Researcher: The target is a PPC domain-containing protein from Legionella.

Target sequence: MHQDGYSPYILSLKEGDCLFKSIINYASYVNLKSASISGIGALSNVTIGFYHRDAKQHTKKLFPKTYEIASLTGNVTLAEQGWFVHIHAALGSDDFQLFGGHLIDAQASASTEILIFPLNYTVKREKHPDLDIKVISPFMNIENRGEYGNDR

Starting minibinder: SNDVVVDIHETPKGTIYTFVPSRDFAEEIERELGFKSRIKDGKPRVTVRSEEDMERVLALVQRLLREQ

Co-folded model of the target and the binder:
């Protein structure tokens, strides 16, 4: 089946598939420009990070069980070294508590379905001048006719 | 709610992996792999300093979780 990289696609992951690698492989296969991502299903072996701005460092935790996806959202953009997959997730544990954050790594469990919505242009990332994070390049200001006409 | 969490700490000398297992899992880690635990804040902790050892402990933990 040939995919054109411009149409929305549901990427179906099998037990044990690496989430991030699978998305990157799809992006490379179809020469994706950029995309929005959402997902449902379950994940296992989840690594979650937190960036501490004051310390300019990341803390990481690995959660080795299987968790339900309550929310999974992100985007695929282009950084200097290639595709950059940025995902945040909220995950449910077997006692029905939620946890989550910035997703660093995960594997598909049972059934994991990733909806990929392509954009028709490349979105780039660059290193933040002061923080140890990669940010989307400056966005264009969208002019409001009333706002600019009134103020200037 | 989670039986095991792994804290990942990067240092200039390399990455440190600290497992916080249940007492039963800590005993199995010592029995099968030889890594001793220490009690901190009432919880056992098993620290390893290589990715190879981290993967050995993780594989054991995942097997024990499946067998519950």
């Amino acid at each position: 089946m040939h995919q054109d990289g411009y149409s929305p696609y549901i990427l179906s992951l099998k037990e044990g598939d690496c989430l991030f690698k699978s998305i990157i492989n799809y992006a490379s296969y179809v020469n994706l420009k950029s995309a929005s991502i959402s997902g449902i299903g379950a994940l296992s072996n989840v690594t979650i990070g937190f960036y501490h701005r004051d310390a300019k460092q990341h803390t990481k935790k690995l959660f080795p069980k299987t968790y339900e996806i309550a929310s999974l959202t992100g985007n695929v953009t282009l950084a200097e070294q290639g595709w950059f997959v940025h995902i945040h997730a909220a995950l449910g544990s077997d006692d029905f508590q939620l946890f989550g954050g910035h997703l660093i790594d995960a594997q598909a469990s049972a059934s994991t379905e990733i909806l990929i919505f392509p954009l028709n242009y490349t979105v780039k990332r660059e290193k933040h001048p002061d923080l140890d994070i990669k940010v989307i390049s400056p966005f264009m200001n969208i002019e409001n006719r009333g706002e600019y006409g009134n103020d200037r | 709610s989670n039986d095991v969490v792994v804290d990942i700490h990067e240092t200039p000398k390399g990455t440190i992996y600290t497992f916080v297992p249940s007492r039963d899992f800590a005993e199995e880690i010592e029995r099968e792999l030889g890594f001793k635990s220490r009690i901190k804040d009432g919880k056992p902790r098993v620290t390893v300093r290589s990715e190879e050892d981290m993967e050995r402990v993780l594989a054991l933990v995942q097997r024990l979780l499946r067998e519950q």

Modeller: All the structures and binding outcomes here are computed predictions, not measurements.

Researcher: The first step makes E10T and L65F in the binder. E10, on strand 1, forms a salt bridge with target K60, and L65, on helix 2, rests against target K65. What happens?

Modeller: The pair is predicted to be damaging, so the starting design remains the current lead. The variant has no reliable placement on the target. Losing the charge opposite K60 may contribute, but so may the bulkier ring.

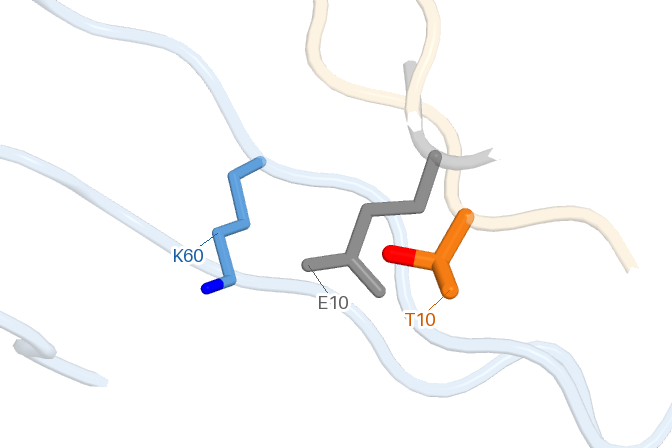
Binder E10T beside target K60, with the old side chain gray, the new one orange and the target residue blue. In every panel, a dashed line is a polar contact in that particular model; the text goes by what most predictions agree on, which may be fewer bonds.

Researcher: What about T18I, on the binder's strand 2, where threonine makes no lasting target contact?

Modeller: Computed binding is about level, and the mutation is not kept. Isoleucine makes no lasting contact either, but the binder shifts. Its D3 gains contacts with target K65 and Y67, and its E10 a backbone hydrogen bond with target H58, while its N2 leaves target Y67 and its L58 leaves target L62. These changes may cancel out.

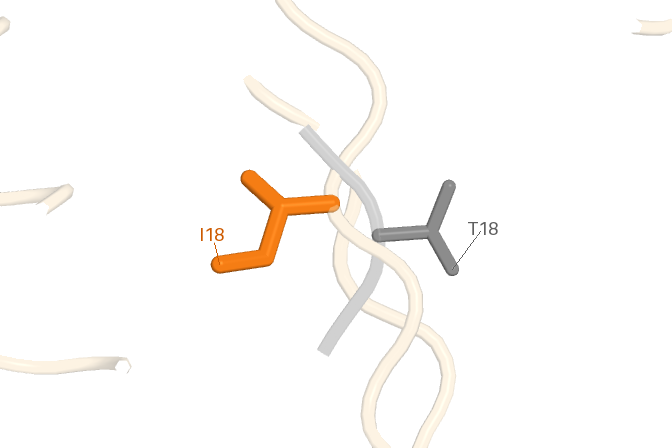
Binder T18I, with the old binder overlaid on the new pose.

Researcher: Next come binder D7E and D24E. D7, on strand 1, has a salt bridge to target K61, while D24, on helix 1, has no steady partner on the target.

Modeller: Computed binding goes up, and both mutations enter the current lead. E7 lies against K61 without the salt bridge, E24 remains unengaged, and binder N2 loses its contacts with target Y67. None of that explains the gain, and neither mutation can take sole credit.

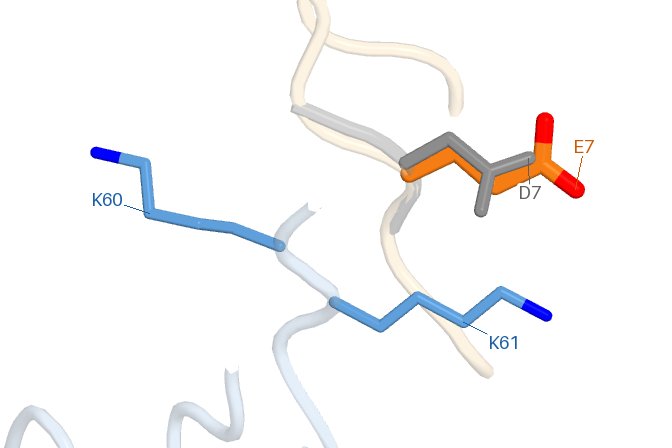
Binder D7E with target K60 and K61.

Researcher: And I8V with E10R? Binder I8 lies against target K60 and shares a backbone hydrogen bond with it, and binder E10 pairs with that lysine's charge.

Modeller: They are predicted to be severely damaging, leaving no dependable binding mode. Arginine could repel the lysine, and valine offers less packing surface, but their effects cannot be separated here.

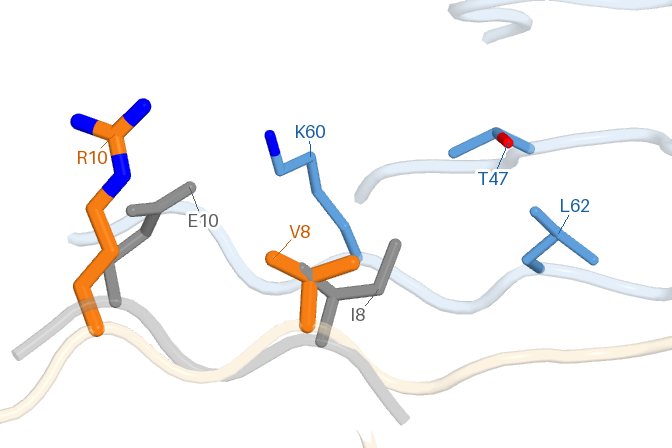
Binder I8V and E10R, overlaid on the earlier pose, with target T47, K60 and L62.

Researcher: Binder L58, on helix 2, sits against target L62 and P64. How does L58F fare?

Modeller: Computed binding goes down sharply, and the binder's position becomes uncertain. The rigid ring probably fits poorly in the space that leucine occupies.

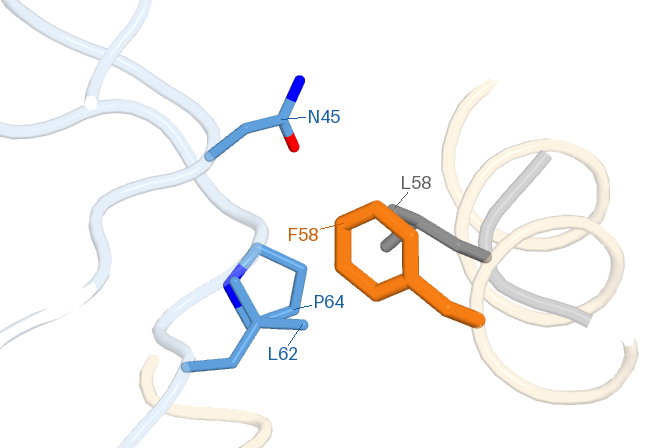
Binder L58F with target N45, L62 and P64.

Researcher: On the same helix, V61 only grazes target P64. What does V61S do?

Modeller: It is predicted to be damaging. Serine holds no steady contact. Binder S1 picks up target D95, and binder D3 reaches target K65 and Y67, but binder V4, L58 and Q62 lose their respective contacts with target P64, L62 and N45. The nonpolar valine may help seat this helix.

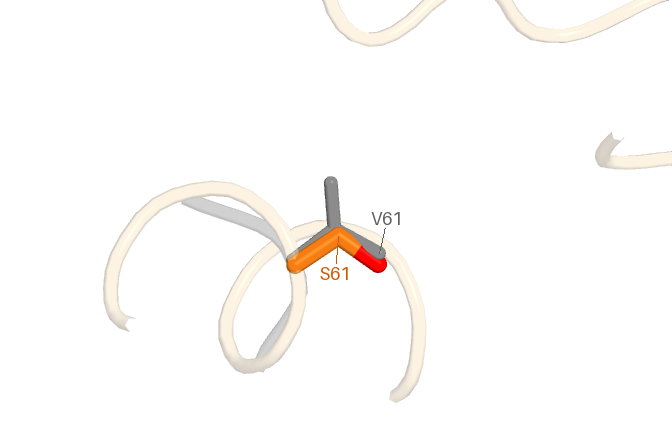
Binder V61S, with the old binder superposed on the new pose.

Researcher: What of P21L, in a binder loop where proline does not steadily touch the target?

Modeller: That mutation is predicted to be advantageous and joins the current lead. Leucine has no steady target contact either, so the interface offers no explanation. An effect on the loop's shape is possible.

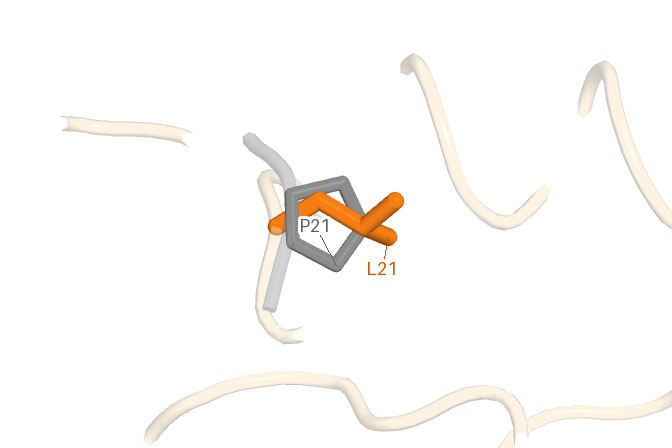
The binder's P21L site.

Researcher: Then H9I? Binder H9 is on strand 1 but has no regular target partner.

Modeller: It is predicted to be tolerated, with no real gain, and is not carried forward. Isoleucine finds no partner either. Side chains alternate sides along a strand, so this one presumably faces away from those of binder I8 and E10.

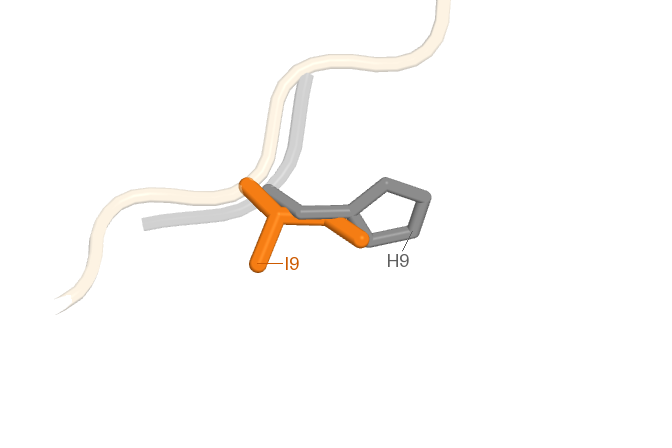
The binder's H9I site.

Researcher: E30A removes a charge from the binder's helix 1, at a position without lasting target contact. Does it matter?

Modeller: Computed binding is essentially unchanged, and the current lead keeps E30. Alanine is likewise unengaged, suggesting that the interface has little use for this charge.

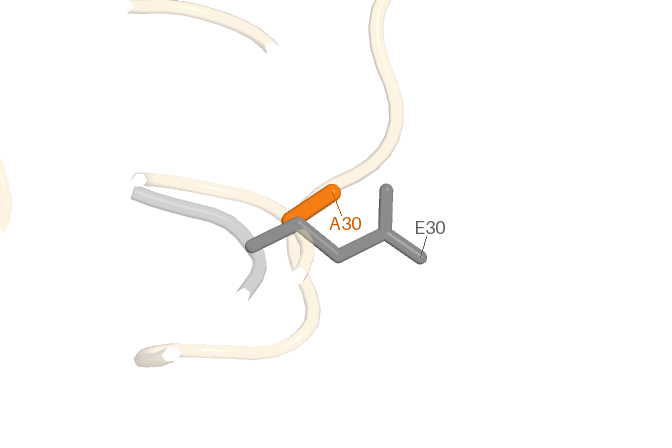
The binder's E30A site.

Researcher: Now take binder F19W, on strand 2, with R45H, on strand 4. Neither original residue consistently meets the target.

Modeller: Together they are predicted to be advantageous, and the variant becomes the current lead. W19 brushes target P64, H45 makes no steady contact, and binder L58 comes away from target L62. Tryptophan might adjust the packing near P64, but so light a touch explains little, and either mutation could be responsible.

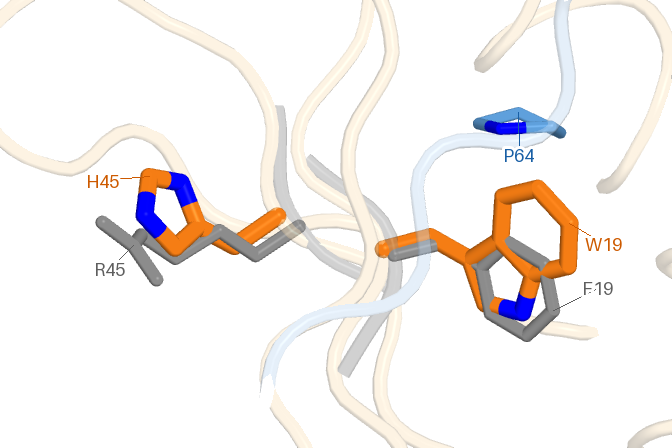
Binder F19W and R45H with target P64.

Researcher: What if E10D shortens the binder side chain that forms the salt bridge with target K60?

Modeller: Computed binding holds about steady, and E10 stays. Aspartate makes the same salt bridge, which suggests that charge matters more than reach here.

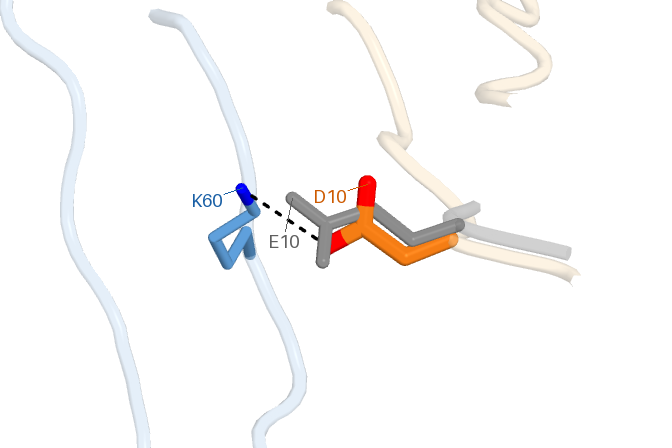
Binder E10D with target K60.

Researcher: How about I8Y, where the binder's isoleucine meets target K60 through packing and a backbone hydrogen bond?

Modeller: With tyrosine, computed binding goes down. It keeps both interactions and also lies against target K61 and L62, but binder E10 loses its salt bridge to K60. The ring may disturb that pairing, at a cost the added packing does not repay.

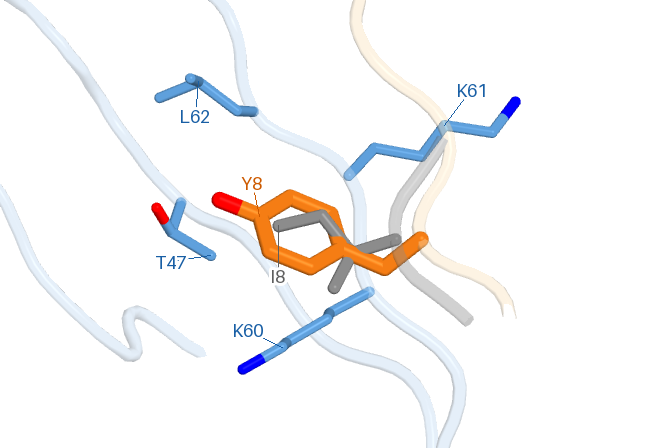
Binder I8Y with target T47, K60, K61 and L62.

Researcher: And I8T, replacing that same isoleucine against target K60?

Modeller: Threonine is predicted to be highly damaging, and no convincing complex emerges. It is branched like isoleucine and suits strands, but is smaller and polar, so the position appears to need nonpolar bulk as well.

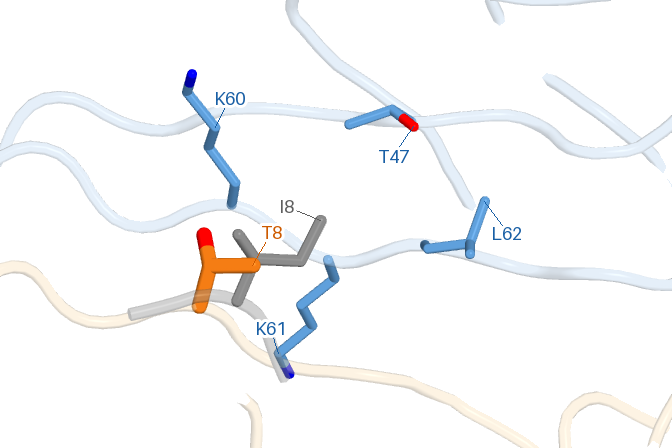
Binder I8T with target T47, K60, K61 and L62.

Researcher: Another step combines E7Q and Q62L. In the current lead, binder E7 only skims target K60 and K61. Binder Q62, on helix 2, hydrogen-bonds to target N45 and the backbone of target P64.

Modeller: Computed binding goes down steeply. Q7 just grazes K60, and the new leucine just grazes P64. Its side chain cannot make glutamine's hydrogen bonds, a plausible cause, although removing the charge at binder position 7 may also count.

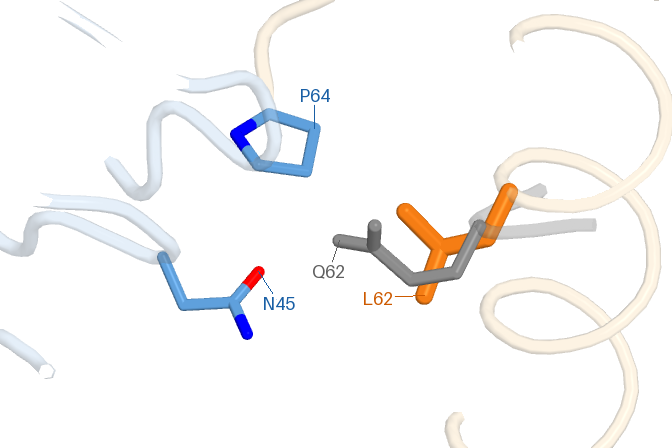
Binder Q62L with target N45 and P64.

Researcher: What about E7D with M54R? Binder E7 has those faint contacts with target K60 and K61, and binder M54, on helix 2, lightly touches target L62.

Modeller: The combination is predicted to be very damaging. D7 regains the salt bridge with K61, while R54 still only brushes L62. A charge beside that leucine may be unfavorable, but aspartate is also the residue replaced in an earlier advantageous pair, so the blame is unsettled.

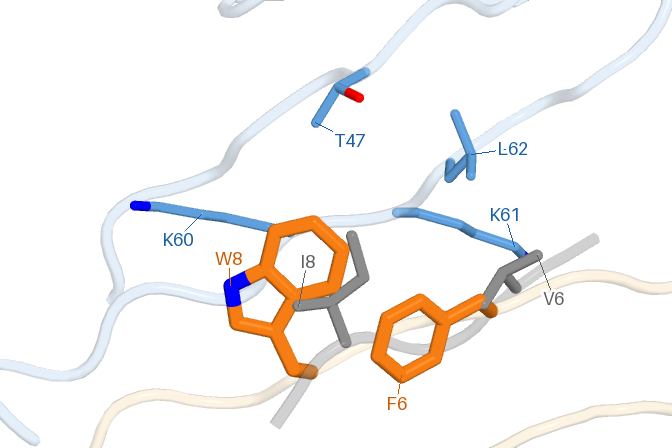
Binder E7D with target K60 and K61.

Researcher: And V6F with I8W? On strand 1, binder V6 and I8 make backbone hydrogen bonds and packing contacts with target L62 and K60, respectively.

Modeller: I need to correct the order and labelling: this step comes before E7D with M54R, though both start from the same current lead. With V6F and I8W, computed binding goes far down, and the binder has no settled position. The large rings may keep the backbones from pairing, though neither is tested alone.

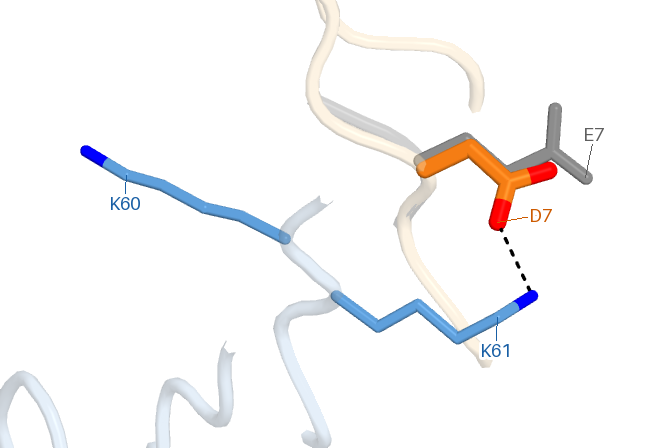
Binder E7D with target K60 and K61 is shown here, whereas the preceding close-up shows binder V6F and I8W with target T47, K60, K61 and L62.

Researcher: What happens with D3W and V6D? Binder D3, in the opening loop, forms a salt bridge with target K65, and binder V6 pairs with and rests against target L62.

Modeller: They are predicted to be strongly damaging, with no trustworthy arrangement of the complex. Tryptophan cannot form the salt bridge, and aspartate puts a charge at a nonpolar contact. Either could explain the loss.

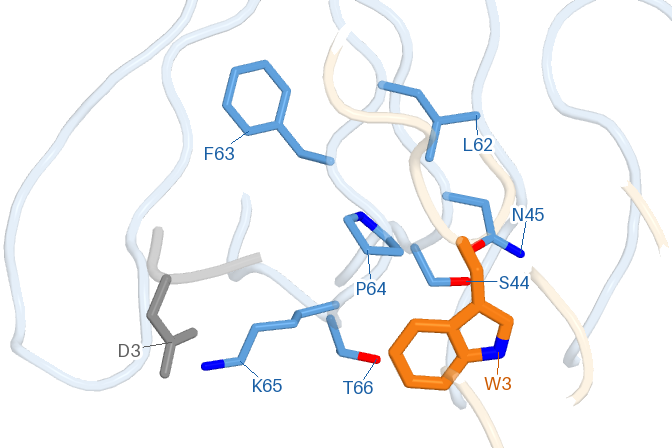
Binder D3W, overlaid on the earlier pose, with target S44, N45, L62, F63, P64, K65 and T66.

Researcher: Which design is best overall?

Modeller: The one carrying D7E, F19W, P21L, D24E and R45H, whose predicted binding is far better than the starting design's, with a confidently modelled interface.

Final sequence: SNDVVVEIHETPKGTIYTWVLSREFAEEIERELGFKSRIKDGKPHVTVRSEEDMERVLALVQRLLREQ

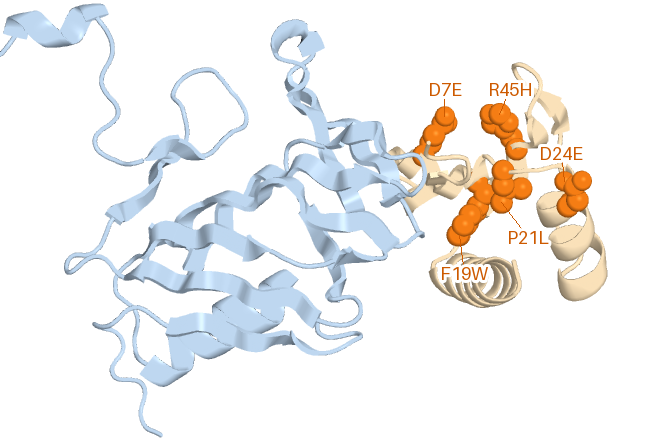
The final complex, with the target pale blue, the binder pale orange and side chains that differ from the start as orange spheres.

Researcher: So what does this target want from a binder?

Modeller: The predictions favor a strand that pairs with target K60 through L62. On the binder, that means valine at 5 against target K61 and F63, valine at 6 against target L62, and isoleucine at 8 plus an acidic residue at 10 against target K60.

Around that strand, they favor binder Q62 hydrogen-bonding to target N45 and P64, an acidic D3 and nonpolar L65 on the binder meeting target K65, and aliphatic side chains at binder positions 58 and 61. The computed gains come from positions with modest or no target contact, for unclear reasons.

The predictions argue against threonine or tyrosine at binder position 8, phenylalanine at 58 and serine at 61. Less certainly, because the mutations come in pairs, they also discourage bulk or charge at 6, losing the acid at 10, and losing the hydrogen-bonding side chain at 62.